# Fitting an antibody to a heavy metal transporter

How can a binder grip a surface where charged side chains, which favor water, lie beside leucines, which avoid it? This site on a heavy metal transporter from Chloroflexota poses that problem across its helices and loops.

Target sequence, possibly one domain of the protein: MNTITYSVPSMHCHHCVHTIEMEVGELEGVQSVQADLNSKQVVVTFVPPASPEKIETLLAEINYPVQK

Starting antibody Fv: VH: QVQLVQSGAEVKKPGASVKVSCKAFGYLFIFHILHWVRQAPGQGLEWVGWIDPFDGETNYAQKFQGRVTMTRDTSISTAYMELSRLRSDDTAVYYCARSSGRPYRLDIWGQGTMVTVSS VL: DIQMTQSPSSVSASVGDRVTIACRASESVGNKLNWYQQRPGKAPQLLIYAASNLESGVPSRFSGSGSGTDFTLTINSLQPEDFATYYCQQISSVPYTFGGGTKLEIK

Co-folded model of the target and the binder:
């Protein structure tokens, strides 16, 4: 089981939080998603077939790209 | 509208191959694993395998290993299942089904493709 | 491979009845058990996921319970449209096997 914290600076409202948690939570292998509006962080816990590449690609596709 | 649309019915002779297509609409194709499930006439459901459209990774039930090949074309949001060396007991309706991740479930099914294998 | 056994193989019931369908796994699958309905000539449709969660749009007369090896699908107040075959599926390990099905016939 892997846990990654992403910086997502475009997350600026509760609707953004909801969208991120819903969409990332629908990926197979994602166990939990916690988006925090104050810190602009998204914490994802996952197992295969989920992966950092999938999660990051999905976040970009829904217009919440991670900051590297 | 989220849906999966499959190719039309096929009639094949024993020893031939068949390739069934499954085109996805209304969702991000590469982010959902796609399963293939078959149903012989009057029988129950049988899992064939899955493909991950993100990278093309596959997993096949052992009874189909060596005869089934699952592929996809992400540019047209389409998955394929090819079954070779067909036998009469491969006669079935073949379904594709999308999985959803949390928790894992087959939430959208194609309409099915009848494959008839007869001599 | 995990074997999935459904019982009964068929059941005949009247509109308004309560029907219970059982599914047993040959080894523990935790809560990784889904239920599907298949009406004649149609593709299967998801009813229940993770043993007990109702899929969006499924009538509340359907419910699921169980964990580990023993699971049930319950239909309260049977309706004419519930005439169908019901399948359980484990999603704990590949191959993701289905039960043999339970055909529900309306008297």
């Amino acid at each position: 089981m892997n846990t990654i914290t992403y910086s997502v600076p475009s997350m600026h409202c509760h609707h953004c939080v909801h969208t991120i948690e819903m969409e990332v939570g629908e990926l197979e292998g994602v166990q939990s998603v916690q988006a925090d509006l104050n810190s602009k962080q998204v914490v994802v816990t996952f197992v295969p077939p989920a992966s950092p590449e999938k999660i990051e690609t999905l976040l970009a596709e829904i217009n919440y790209p991670v900051q590297k | 509208q989220v849906q999966l649309v499959q190719s039309g019915a096929e009639v094949k002779k024993p020893g031939a191959s068949v390739k069934v297509s499954c085109k996805a609409f209304g969702y991000l194709f590469i982010f959902h694993i796609l399963h293939w499930v078959r149903q012989a006439p009057g029988q129950g459901l049988e899992w064939v395998g899955w493909i991950d459209p993100f990278d093309g990774e596959t997993n096949y039930a052992q009874k189909f290993q060596g005869r089934v090949t699952m592929t996809r074309d992400t540019s047209i949001s389409t998955a394929y299942m090819e079954l070779s060396r067909l036998r009469s007991d491969d006669t079935a309706v073949y379904y594709c089904a999308r999985s959803s991740g949390r928790p894992y479930r087959l939430d959208i099914w194609g309409q099915g493709t009848m494959v008839t294998v007869s001599s | 491979d995990i074997q999935m056994t459904q019982s009964p193989s068929s059941v005949s019931a009247s509109v308004g009845d309560r029907v219970t369908i059982a599914c047993r796994a040959s080894e523990s699958v935790g809560n990784k058990l889904n239920w599907y309905q298949q009406r004649p000539g149609k593709a299967p449709q998801l009813l229940i996921y993770a043993a007990s969660n109702l899929e969006s749009g499924v009538p509340s007369r359907f419910s699921g319970s169980g964990s580990g090896t023993d699971f049930t699908l319950t239909i309260n107040s049977l309706q004419p449209e519930d005439f169908a075959t019901y399948y359980c599926q484990q999603i704990s390990s590949v191959p993701y096997t289905f039960g043999g099905g339970t055909k529900l016939e309306i008297k």

All structures and outcomes here are computed, with no binding measurements behind them. Numbering runs sequentially along each chain, rather than by an antibody scheme. Binder residues are marked VH or VL, and unmarked residues belong to the target. Each mutant is built from and compared with the baseline, the best design so far.

## Mutant 1

VH F54 rests against E53, K54 and T57, and VH R105 forms a salt bridge with E26. What follows from changing VH F to Q at position 54 and R to M at position 105?

The pair is expected to hurt badly. No reliable binding pose emerges, perhaps because an aromatic surface and a charge pair disappear together.

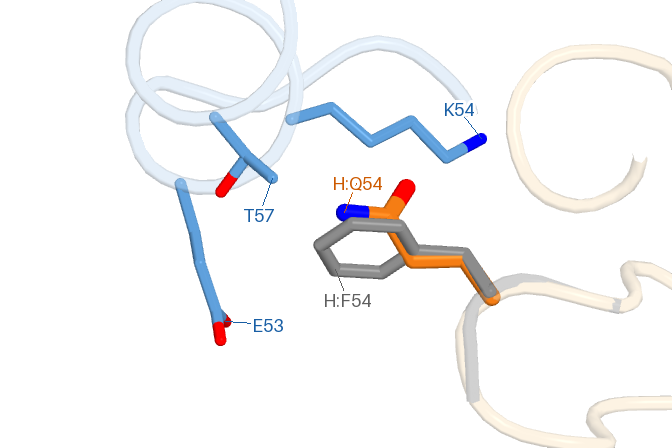
VH F to Q at position 54, overlaid on the baseline pose near E53, K54 and T57, with the old side chain gray, the new one orange and target residues blue. In every panel, a dashed line is a polar contact in that particular model; the text goes by what most predictions agree on, which may be fewer bonds.

## Mutant 2

VH I33 touches E28 and P49, while VH S99 hydrogen-bonds to E28. How do VH I to L at position 33 and S to R at position 99 fare?

They are expected to hurt. Arginine forms a salt bridge with E28, but leucine only grazes that residue and leaves P49. The new charge pair may not repay the looser fit.

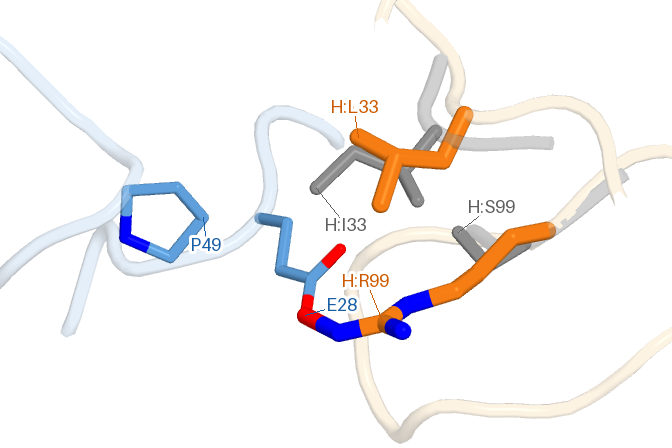
VH I to L at position 33 and S to R at position 99, with E28 and P49.

## Mutant 3

VH D52 pairs with the charge of K54, and VH S100 hydrogen-bonds to E26. What about VH D to Q at position 52 with S to R at position 100?

This is expected to hurt severely. Arginine gains a salt bridge to E26, but K54 gets only a hydrogen bond from glutamine, and VH I33 loses P49. Salt bridges at different sites are apparently not interchangeable.

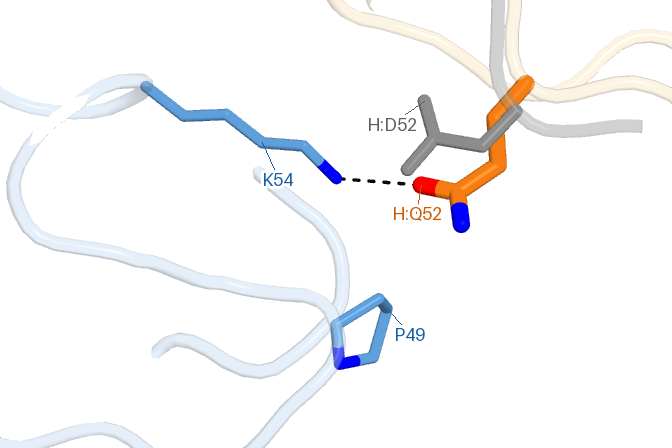
VH D to Q at position 52, with P49 and K54.

## Mutant 4

VH F31 nestles among L27, T57, L58 and E61, and VH S99 bonds to E28. What comes of VH F to W at position 31 and S to Q at position 99?

Expect these changes to hurt greatly. The complex cannot be modelled with confidence; either larger side chain could be crowding the interface.

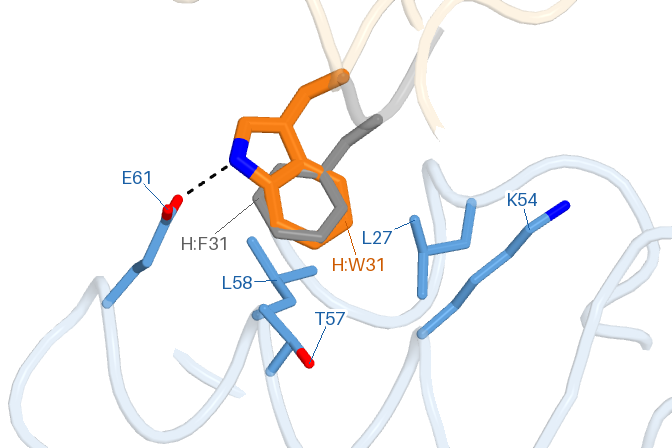
VH F to W at position 31, with L27, K54, T57, L58 and E61.

## Mutant 5

VH S100 bonds to E26, and VH Y104 lies against E28. What happens with VH S to Y at position 100 and Y to K at position 104?

The combination is expected to hurt. Tyrosine keeps a bond to E26, and lysine reaches the E26 backbone while touching E28. VH I33 loses P49, however, which may outweigh the added polar contacts.

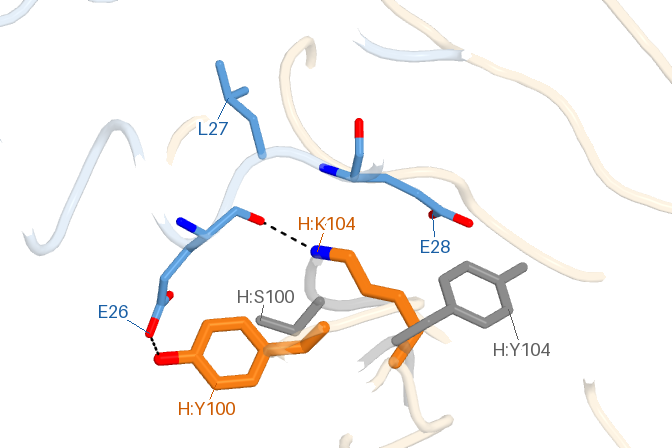
VH S to Y at position 100 and Y to K at position 104, with E26, L27 and E28.

## Mutant 6

VH F31 sits against L27, T57, L58 and E61, and VH Y104 against E28. How do VH F to Y at position 31 and Y to W at position 104 compare?

Together they are expected to hurt. Tyrosine hydrogen-bonds to E61 and the L58 backbone, and tryptophan stays on E28, but VH S100 loses its E26 bond. Burying a hydroxyl beside leucines may cost more than its bonds return.

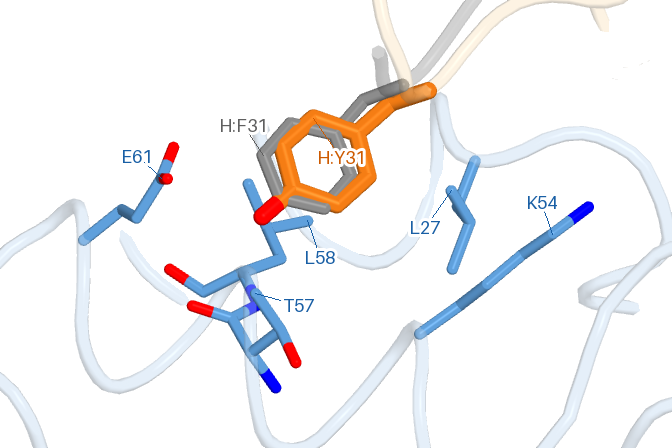
VH F to Y at position 31, with L27, K54, T57, L58 and E61.

## Mutant 7

E26 receives a hydrogen bond from VH S100 and a salt bridge from VH R105. What is the effect of VH S to V at position 100 and R to G at position 105?

The changes are expected to help, and this mutant becomes the baseline. Valine merely brushes E26 and glycine makes no lasting contact, but VH H32 now meets E26 and VH Y104 hydrogen-bonds to E28. The loops may settle better as a result.

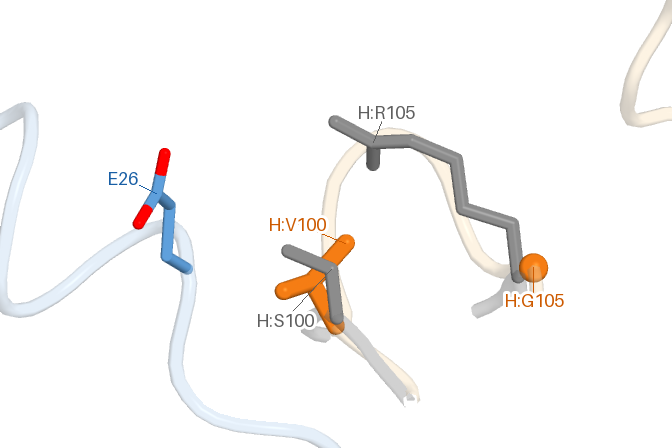
VH S to V at position 100 and R to G at position 105, with E26.

## Mutant 8

Neither VH P103 in CDR-H3 nor VL V94 in CDR-L3 steadily touches the target. What do VH P to Y at position 103 and VL V to T at position 94 do?

They are expected to help, and both carry forward. Neither makes a steady contact, yet VH H32 gains a bond to the E26 backbone, and the VH I33 backbone bonds to E28. VH R102 leaves G25, and VH Y104 loses its E28 bond. Removing a rigid proline may let the loops rearrange.

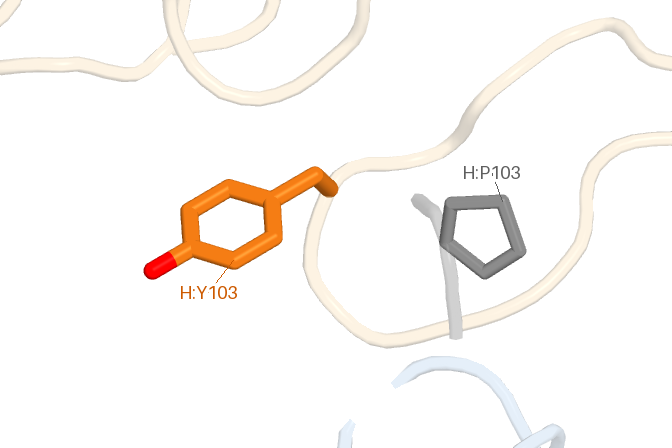
VH P to Y at position 103, with the old binder overlaid on the new pose and no target residue close enough to draw.

## Mutant 9

VH H32 touches E26 and bonds to its backbone, while VH V100 skims E26 and E28. How about VH H to Y at position 32 and V to N at position 100?

Little difference is expected, so the baseline stays. Both new residues hydrogen-bond to E26, but the VH I33 backbone bond is lost, and VH R102 trades Q31 for the M22 backbone. Gains and losses plausibly cancel.

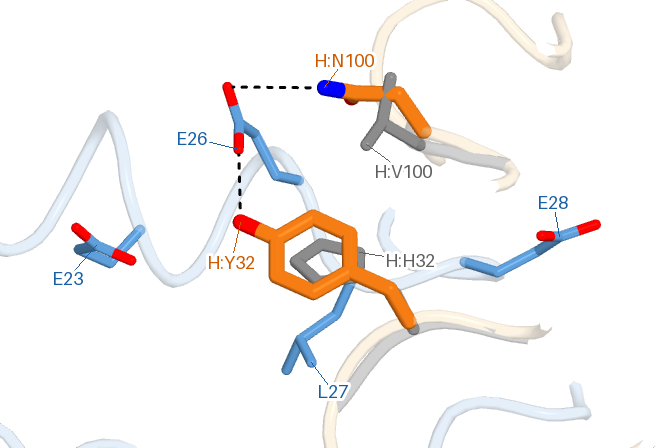
VH H to Y at position 32 and V to N at position 100, with E23, E26, L27 and E28.

## Mutant 10

VH L34 has no steady target contact, whereas VH R102 touches Q31 and bonds to its backbone. What results from VH L to I at position 34 and R to K at position 102?

This pair is expected to help and joins the baseline. Lysine repeats arginine's contacts and isoleucine adds none, so the contacts do not explain the gain.

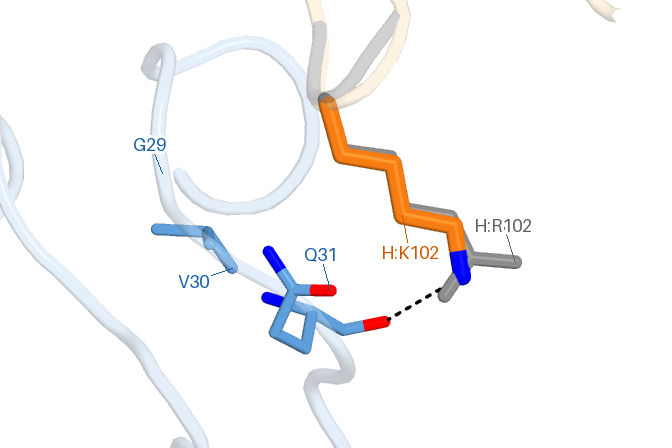
VH R to K at position 102, with G29, V30 and Q31.

## Mutant 11

VH I33 touches E28 and P49, its backbone bonding to E28; VH L106 has no stable target partner. What follows VH I to L at position 33 and L to F at position 106?

The expected effect is neutral, and neither is kept. Leucine preserves those contacts, phenylalanine makes none, and VH H32 adds a bond to E28. Similar hydrophobic bulk seems sufficient here.

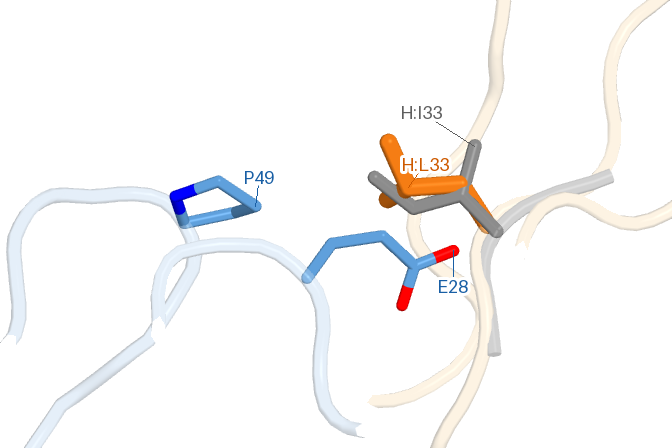
VH I to L at position 33, with E28 and P49.

## Mutant 12

VH V100 grazes E26 and E28, and VH K102 bonds to the Q31 backbone. What if both revert, with VH V to S at position 100 and K to R at position 102?

Reverting is expected to hurt sharply. Serine still grazes both glutamates and arginine bonds to the Q31 side chain, but VH H32 loses its E26 backbone bond and VH L28 leaves E61. These CDR-H3 positions may influence how CDR-H1 sits.

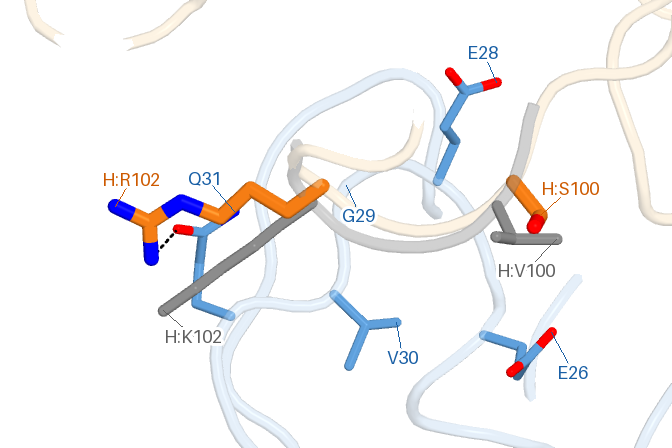
VH V to S at position 100 and K to R at position 102, with E26, E28 and Q31.

## Mutant 13

VH H32 holds the E26 backbone, and VH F54 covers E53, K54 and T57. Where do VH H to N at position 32 and F to Y at position 54 lead?

They are expected to hurt a great deal, leaving no dependable pose. Losing the histidine ring or adding a hydroxyl against the target's helix could be responsible.

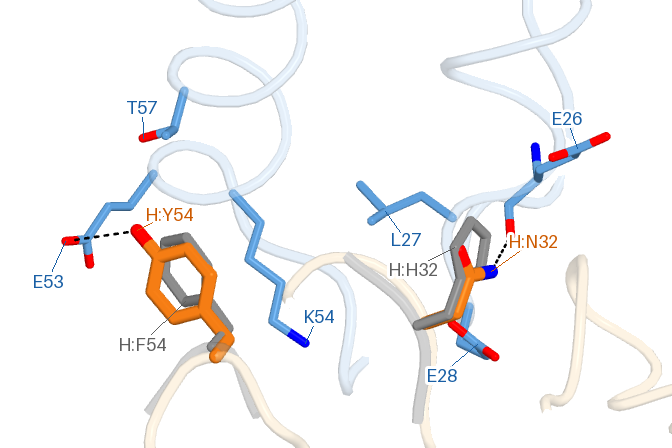
VH H to N at position 32 and F to Y at position 54, with E26, E53, K54 and T57.

## Mutant 14

VH G105 and VH D107, both in CDR-H3, lack steady target contacts. How do VH G to R at position 105 and D to N at position 107 fare?

The pair is expected to help and enters the baseline. Neither engages the target directly. The binder's added net positive charge may suit this glutamate-rich site from a distance.

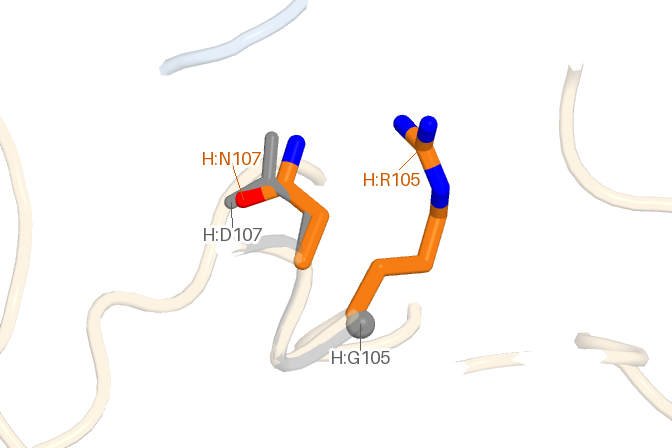
VH G to R at position 105 and D to N at position 107, with no target residue close enough to draw.

## Mutant 15

VH F31 contacts L27, K54, T57, L58 and E61, while VH I33 meets E28 and P49. What about VH F to G at position 31 and I to T at position 33?

This is expected to hurt heavily, and no convincing complex forms in the model. Stripping so much nonpolar surface from CDR-H1 probably removes an anchor.

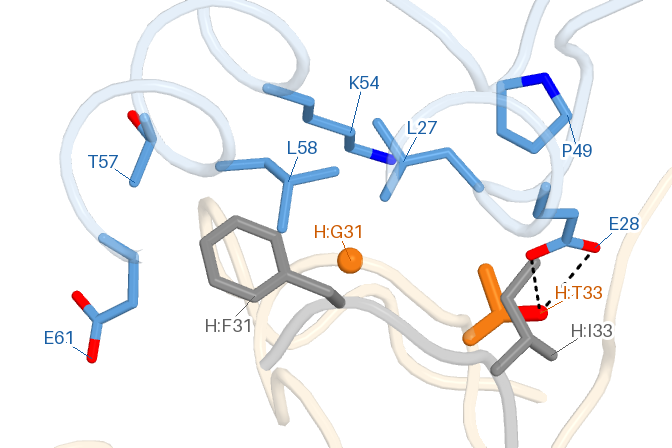
VH F to G at position 31 and I to T at position 33, with L27, E28, P49 and L58.

## Mutant 16

VH I33 rests on E28 and P49, and VL N53 in CDR-L2 makes no lasting contact. What do VH I to L at position 33 and VL N to T at position 53 bring?

They are expected neither to help nor to hurt, so the baseline stands. Leucine again keeps the contacts, VH H32 gains an E28 bond, and threonine stays unengaged. The leucine's tolerance here hints that mutant 2 suffered from its arginine or its different background.

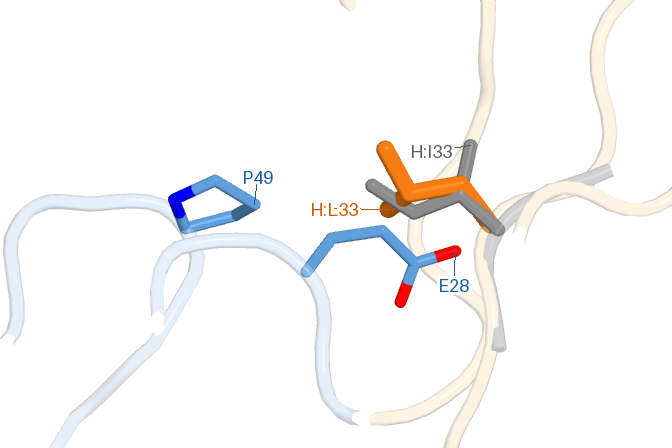
VH I to L at position 33, with E28 and P49.

## What this target wants

Mutant 14 is the best design overall, predicted to be far better than the start.

Its sequence: VH: QVQLVQSGAEVKKPGASVKVSCKAFGYLFIFHIIHWVRQAPGQGLEWVGWIDPFDGETNYAQKFQGRVTMTRDTSISTAYMELSRLRSDDTAVYYCARSVGKYYRLNIWGQGTMVTVSS VL: DIQMTQSPSSVSASVGDRVTIACRASESVGNKLNWYQQRPGKAPQLLIYAASNLESGVPSRFSGSGSGTDFTLTINSLQPEDFATYYCQQISSTPYTFGGGTKLEIK

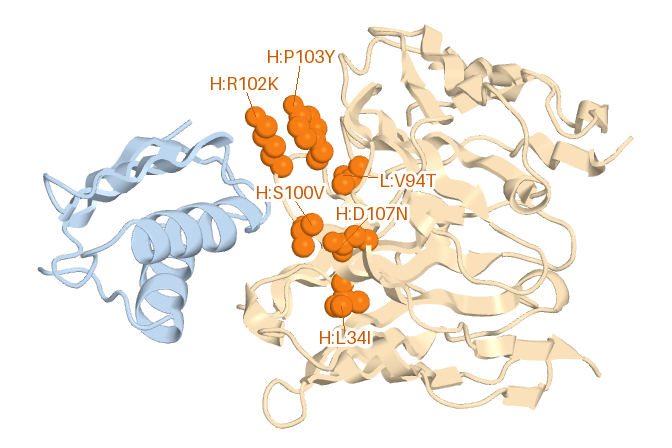
The final complex, with the target pale blue, the binder pale orange and side chains that differ from the start as orange spheres.

The predictions favor an interface carried by VH. Phenylalanines at VH positions 31 and 54 cover L27 and the helix from E53 to E61, isoleucine or leucine at VH 33 meets P49, and VH D52 pairs with K54.

Around E26 and E28, they favor hydrogen bonds from VH H32, a small VH S99 and the backbones of VH I33 and VH G101, with VH Y104 lying against E28. The preferred CDR-H3 also has valine at 100, lysine at 102, tyrosine at 103 and added positive charge away from direct contact.

They disfavor enlarging, removing or adding polarity to the phenylalanines, and placing arginine at VH 99 or 100, even when it reaches a glutamate. Because every mutant carries two changes, these preferences for single positions remain inferences.